# Binder design against a Streptococcus DUF7832 domain-containing protein

Target: MTVENRLLDKADWYFENALTNYLHSYSLQKEELTQKDYREIYRWAVNHIGFFVTWLIQHDAKEMMSPDEETVFQSVKNEQTLGVDYLLDWCDGKLGTMDITKDFQAFVNDYYEHQYMDDYSEFVVYDLYDLPLEFLGSWEDYHQFAPVIDQAYAHYLAGKRFH

Starting binder: MKKKISRELYREIIKILKEGGVDRDDDFDSFEERYKYNPKAAIELLEKQNPEEFGDLDEEQITKIIRAYLYRPIRYRNRSRNR

In silico complex, binder last:
């Protein structure tokens, strides 16, 4: 059975918003930005994707596309590397259906497309008192957030659909 | 005196903004003007819908919620480049 490869999300869709937020937050002009600044802007742009990728890795639901990823993949599992940085450095800032194991594809295709962004935004705004696309989460923030996805998955297994 | 927003009230605010058509302009050039969004129109909409719960809310709190709604992670479709 062949799963059709589909792009679920990517950093480039959010970069302009994160850039604008970064310039505003630090009162900077674009010509003042360094490579370090652009890295942080990309981190802001993808934290919502990175949190979800972290959840996938921690639940053995993320496919490695190459054996070359083994060391960094384990560093995310061991909480030594943020999922955000794995996503940017090894996944080209993209999440696709081929990144998801068969057992999780139905859940992810439903939940990520229809409910995840609202759940993520509520967590960042309500629980952390912060703003989406201006936020980089720590491992502590991830652990506070992960139960939100855990609950969505449990409800999906119980028959809930998010579309 | 400031009043902490309950999760239920937060969700109601988001619902009111969605139903009231408080949304982002698809025009790329207006994106930065949206960042400067004046919260008064949105505050008036909220007060119209539920005046007893919004009366004590701090303008800064409401502005953060409105900005979060406007800048929530939404996919940009390929936007027209009208130049």
């Amino acid at each position: 059975m062949t799963v059709e490869n589909r792009l679920l999300d990517k950093a480039d869709w959010y970069f302009e918003n994160a850039l604008t937020n970064y310039l505003h937050s630090y009162s900077l002009q674009k010509e003042e930005l360094t490579q370090k600044d652009y890295r942080e802007i990309y981190r802001w742009a993808v934290n919502h994707i990175g949190f979800f990728v972290t959840w996938l890795i921690q639940h053995d639901a993320k496919e490695m596309m190459s054996p070359d990823e083994e060391t960094v993949f384990q560093s995310v599992k061991n909480e030594q590397t943020l999922g955000v940085d794995y996503l940017l450095d090894w996944c080209d800032g993209k999440l696709g259906t081929m990144d998801i194991t068969k057992d999780f594809q139905a859940f992810v295709n439903d939940y990520y497309e229809h409910q995840y962004m609202d759940d993520y935004s509520e967590f960042v705004v309500y629980d952390l008192y912060d703003l989406p696309l201006e936020f980089l989460g720590s491992w502590e923030d991830y652990h506070q957030f992960a139960p939100v996805i855990d609950q969505a998955y449990a409800h999906y297994l119980a028959g809930k659909r998010f579309h | 005196m400031k009043k902490k927003i309950s999760r239920e009230l937060y969700r109601e605010i988001i619902k009111i903004l969605k139903e009231g058509g408080v949304d982002r302009d698809d025009d790329f050039d207006s994106f930065e003007e949206r960042y400067k969004y004046n919260p008064k129109a949105a505050i008036e909409l909220l007060e119209k819908q539920n005046p007893e719960e919004f009366g004590d809310l701090d303008e800064e709190q409401i502005t953060k919620i409105i900005r979060a709604y406007l800048y929530r992670p939404i996919r940009y479709r390929n936007r027209s480049r009208n130049r």

All structures and effects on binding described here are computed, and none has been confirmed by experiment.

## The loop before helix 2

The first step is F28M, at a binder loop residue with no lasting contact with the target. If this change is made, binding is likely to be comparable, so the starting design remains the baseline. The variant cannot be placed on the target reliably, which limits what the tie says about methionine here.

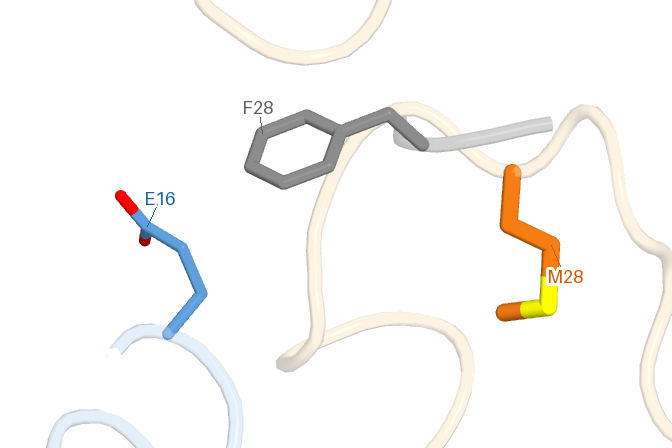
F28M near target E16, overlaid on the baseline pose, with the old side chain in gray, the new one in orange and target residues in blue. The close-ups each come from a single predicted structure, whose polar contacts are dashed; some don't hold up in repeat predictions, and the text doesn't count them.

## Helix 1 and the acidic patch

Next comes R7Q+R75Q. Binder R7 lies against target E122 and Y126, forms salt bridges with E122 and D127, and has a backbone hydrogen bond to Y126. Binder R75, in helix 5, pairs with target E113. Predicted affinity decreases relative to the baseline, and the pair is dropped. The variant's pose is uncertain. Glutamine is polar but uncharged, so lost salt bridges are a plausible cause, though either site could be responsible.

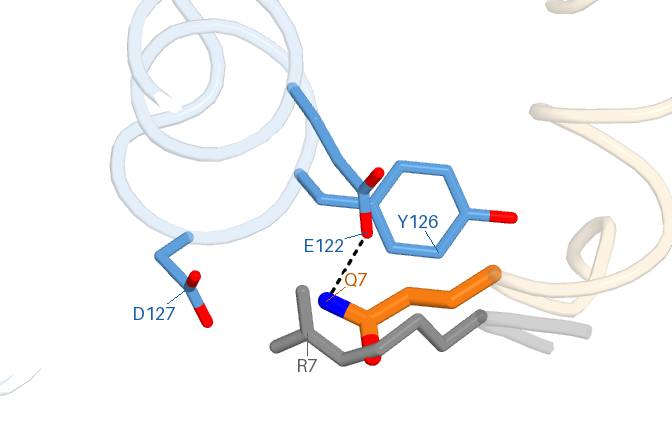
R7Q with target E122, Y126 and D127.

R7D+Q61D replaces the same salt-bridging R7, along with a helix 4 residue that makes no regular target contact. The variant is predicted to bind less well and is set aside. No dependable pose emerges. Aspartate at position 7 would face the like charges of target E122 and D127, although Q61D may also contribute.

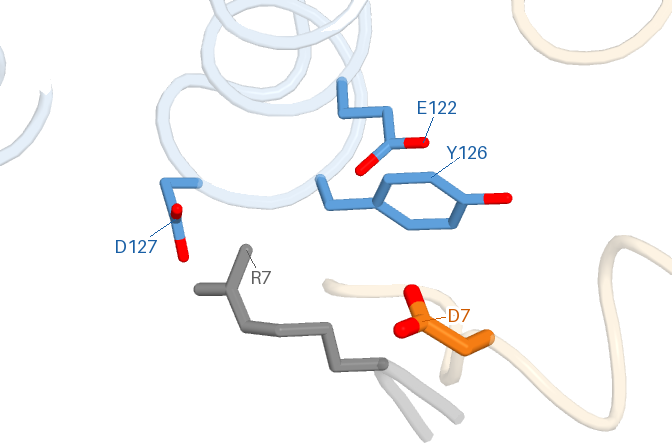
R7D with target E122, Y126 and D127.

R7F+Y10K alters R7 and its helix neighbor Y10, whose ring rests on target E122, V125 and Y126. The computed effect on binding is negative, and neither change is kept. The new contacts are unresolved, but the pair removes both a charge partner for the acidic residues and a ring suited to the nonpolar surface beside them.

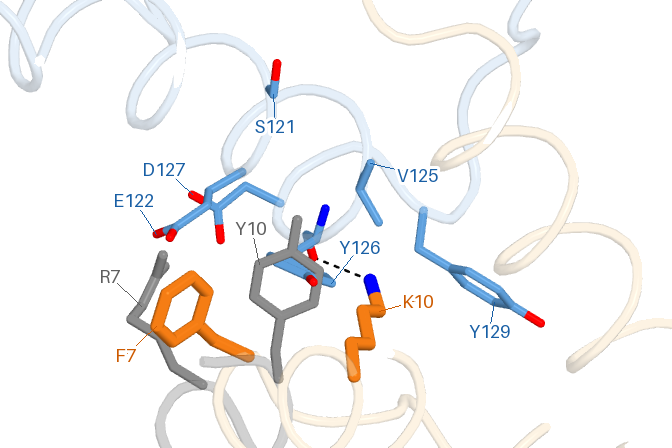
R7F+Y10K among target residues including E122, V125, Y126 and D127.

R7Y changes only the arginine that bridges to target E122 and D127. With this change, binding is likely to be poorer, so R7 stays. The pose is again unreliable, but this time the loss belongs to position 7 alone. Tyrosine offers bulk and a hydrogen-bonding group, which suggests that the missing ingredient is arginine's positive charge.

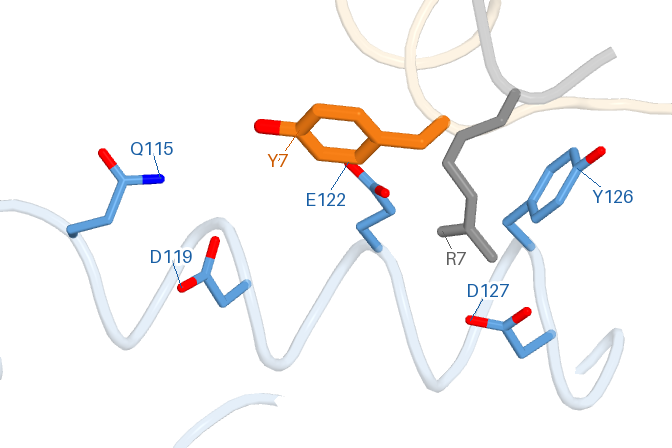
R7Y overlaid on the baseline pose, near target residues including E122, Y126 and D127.

## Helix 2

Y35N shortens a binder side chain that leans on target N21 and H24. Predicted affinity is maintained, and the baseline stays as it is. N35 makes no steady contact, while binder F31 picks up packing against target H24. The tyrosine seems dispensable, perhaps because the nearby ring covers part of the same surface.

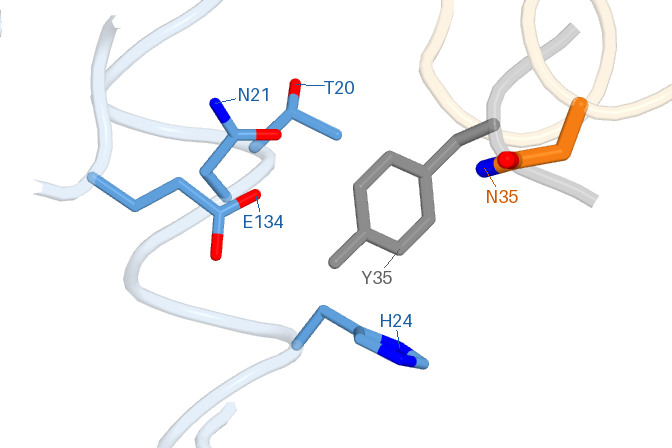
Y35N with target T20, N21, H24 and E134.

## Helix 5 and helix 1

I74Q+R75Y changes adjacent residues in helix 5. I74 has no consistent target contact, and R75 holds the salt bridge to target E113. In the prediction, binding is greatly improved, and this variant becomes the baseline.

The pose shifts. Q74 packs against target M117, while Y75 finds no stable partner. Binder Y76 gains contact with target Y14 and L133, and binder P73 trades Y14 for L133. The benefit may come from reseating the helix on this aromatic and nonpolar surface, but it cannot be assigned to either change alone.

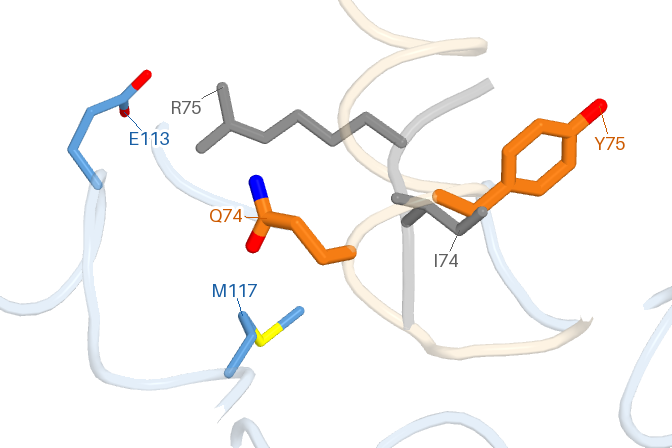
I74Q+R75Y with target E113 and M117, the old binder overlaid on the new pose.

R77N+R81H replaces arginines farther along helix 5. In the new baseline, both form salt bridges with target E113 and lie against W13. R77 also touches target Y14, Y112 and M117 and hydrogen-bonds to the backbone of L8. The predicted effect is strongly negative, and the pair is discarded. The variant has no trustworthy pose. Both replacements are shorter and largely uncharged, so they probably cannot span the aromatic surface and pair with E113.

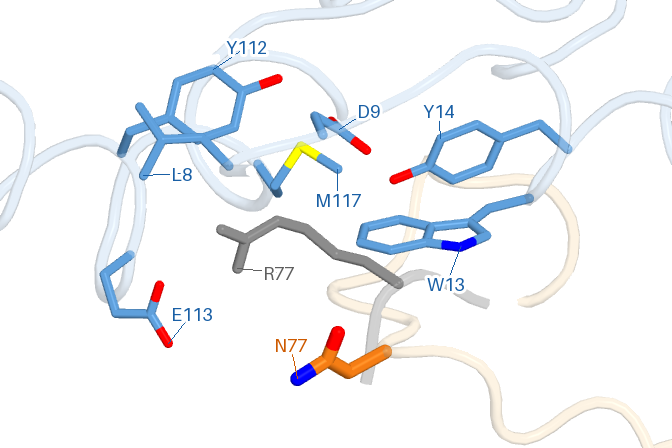
R77N overlaid on the baseline pose, among target residues including L8, W13, Y14, E113 and M117.

R7G+R77Y changes the helix 1 arginine paired with target E122 and D127 and the helix 5 arginine paired with E113. If both changes are made, binding is expected to be much poorer, so the baseline holds. The placement is uncertain. Salt bridges are given up in separate patches, and glycine may also loosen helix 1, but the share of each is unknown.

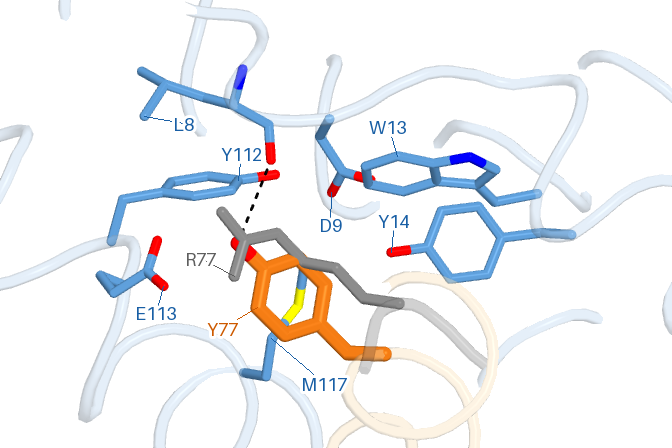
R77Y among target residues including W13, Y14, E113 and M117.

Y10R puts a positive side chain in place of the ring on target E122, V125 and Y126. Computed affinity falls sharply against the baseline, and Y10 is retained. No clear pose is available to explain it. Even with acidic E122 nearby, this position appears to need ring packing more than extra charge, which also fits the earlier pair containing Y10K.

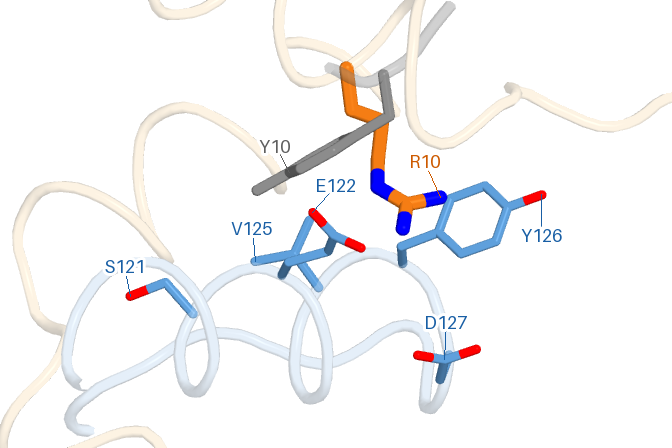
Y10R overlaid on the baseline pose, near target residues including E122, V125 and Y126.

R77Q alters only the arginine that lies on target W13 and M117 and pairs with E113. Predicted binding is severely impaired, and the change is dropped. Although the variant's contacts cannot be read reliably, this step isolates R77 as important. Its reach and charge together are the likely reason, since asparagine, tyrosine and glutamine all lack that combination.

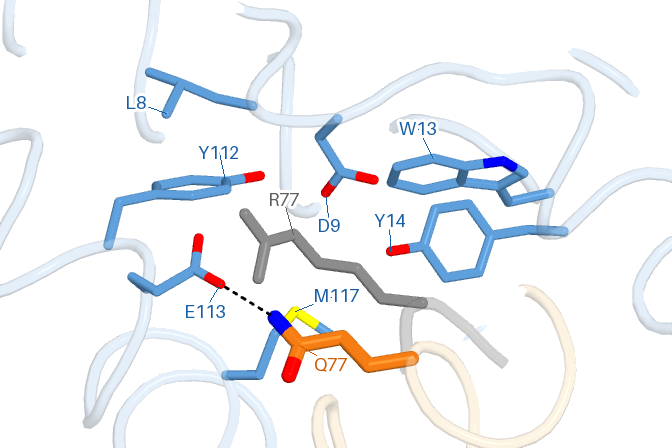
R77Q overlaid on nearby target residues including L8, W13, E113 and M117.

R11K+Y76N involves both helices. R11 forms a salt bridge with target E122, while Y76 packs on target Y14, N17 and L133 and hydrogen-bonds to N17. The modelled effect is a large loss of binding, and the baseline is unchanged. The pose is left in doubt. Lysine preserves the charge whereas asparagine removes a whole ring, making Y76N the likelier cause, though it is not tested alone.

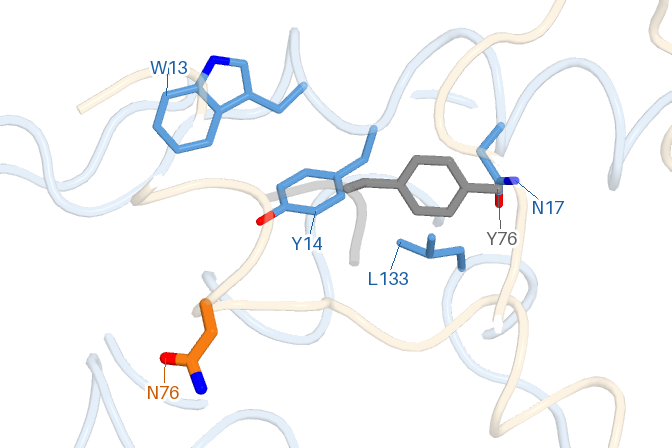
Y76N overlaid on the baseline pose, with target W13, Y14, N17 and L133.

R7Y+Q74L replaces the arginine at target E122 and D127 and the glutamine resting on M117. With these changes, binding is likely to be far weaker, and neither is carried forward. The variant does not settle convincingly on the target. R7Y was already unfavorable by itself in the starting design, so little can be concluded about leucine at 74.

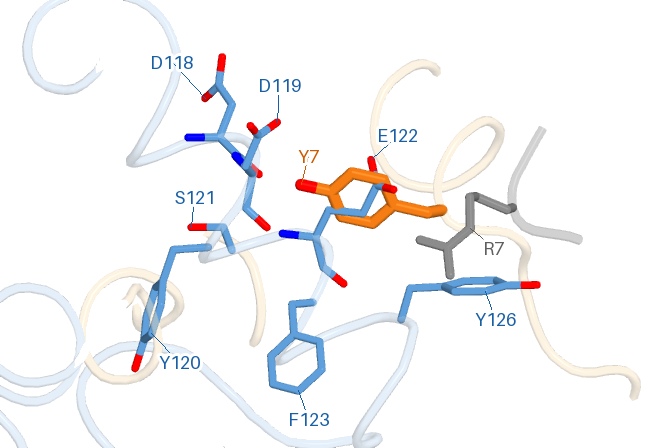
R7Y overlaid on the baseline pose, near target residues including D119, E122 and Y126.

P73V+S80D changes helix 5 residues that touch the target, P73 at P132 and L133 and S80 at W13. Predicted affinity stays about level with the baseline, which is kept. The binder adopts a different pose in which neither new residue makes steady contact. The original contacts may be replaceable, but the altered pose makes this weak evidence.

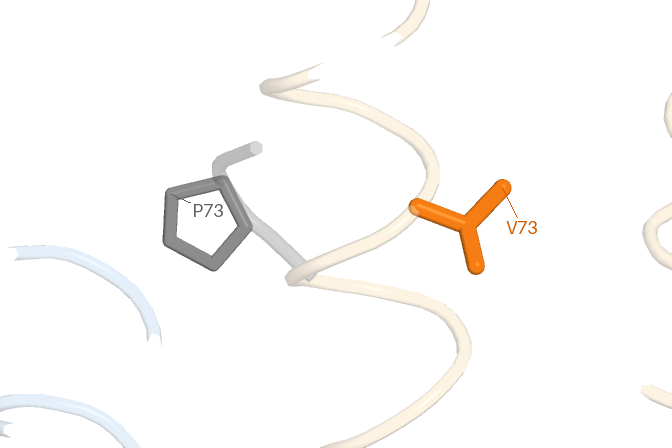
P73V, with the old binder overlaid on the new pose and no target residue near enough to show.

N78E adds a negative charge at a helix 5 position with no persistent target contact. The variant is predicted to bind better and becomes the baseline. E78 has no steady partner either. Elsewhere, binder F31 gains packing on target H24, P73 regains target Y14, and Q74 hydrogen-bonds to target D118, while R77 loses its bond to the L8 backbone. The effect looks indirect, possibly through stabilizing the arginine-rich helix, but the contacts do not establish a cause.

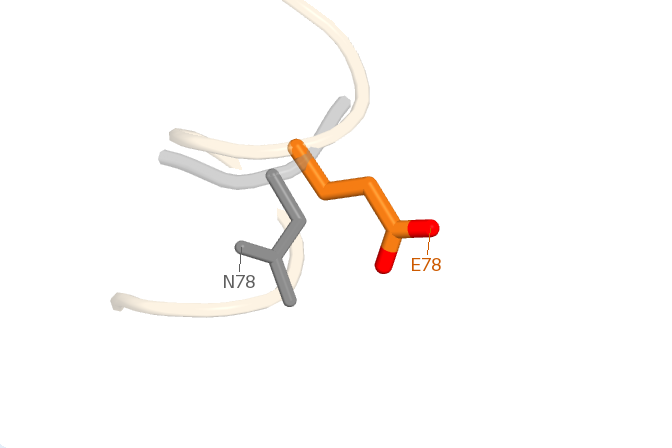
N78E, with no target residue close enough to appear.

## The N-terminal loop and helix 2

K4R+Y35E combines a loop lysine that has no regular target contact with the tyrosine that now hydrogen-bonds to target N21 and packs on H24. The predicted effect is positive, and the pair enters the baseline. R4 hydrogen-bonds to target Y129, while E35 makes no lasting contact. Binder P73 gains target M117, and R77 loses target Y14. Arginine's longer reach may help, and the Y35N result suggests the tyrosine is cheap to lose, but the two contributions are not separated.

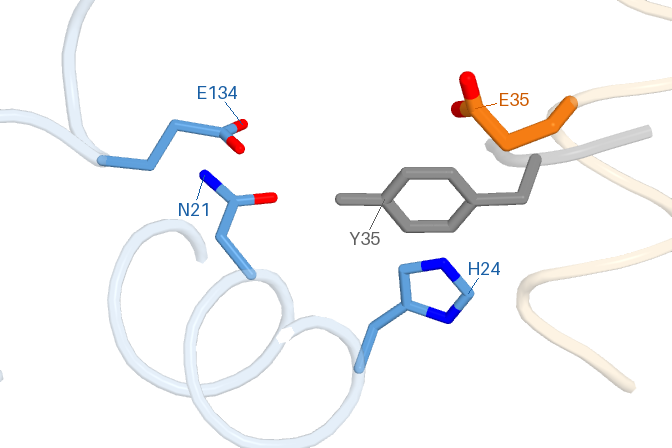
Y35E with target N21, H24 and E134.

## The whole interface

The best design carries K4R+Y35E+I74Q+R75Y+N78E. It is predicted to bind far better than the starting binder, and its modelled interface is a confident one.

Final binder: MKKRISRELYREIIKILKEGGVDRDDDFDSFEEREKYNPKAAIELLEKQNPEEFGDLDEEQITKIIRAYLYRPQYYRERSRNR

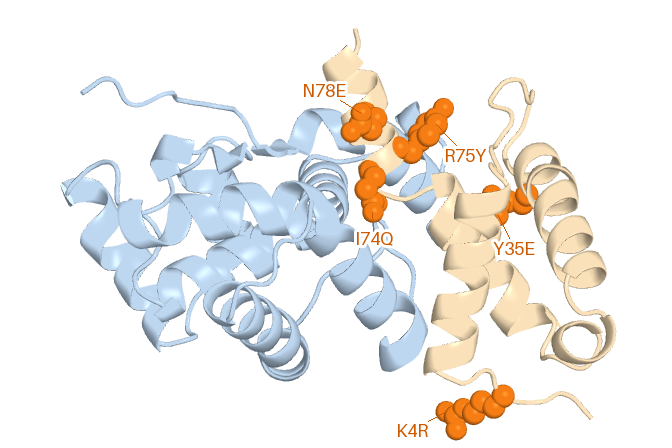
The final complex, with the target in pale blue, the binder in pale orange and the changed side chains as orange spheres.

The predictions favor a binder that pairs long, positive side chains with the target's acidic residues and sets aromatic rings on the surfaces beside them. In helix 1, that means arginine at 7 for target E122 and D127, and tyrosine at 10 for V125 and Y126. In helix 5, it means arginine at 77, lying across target W13 and M117 and pairing with E113. These positions have the clearest support, because each is tested alone.

Other preferences rest on paired changes and modelled contacts. They are a ring at binder position 76 for target Y14, N17 and L133, glutamine at 74 for M117 and D118, and arginine at 4 for Y129. Binder R11, K18 and R81 add salt bridges to target E122, D118 and E113, respectively.

The predictions argue against removing the charge at 7 or 77, or trading the ring at 10 for a basic residue. Charge matching is not a universal guide, however: the design does well without the original R75 salt bridge, and E78 is favored despite ending up near target E113. Position 35 appears to need no target contact at all.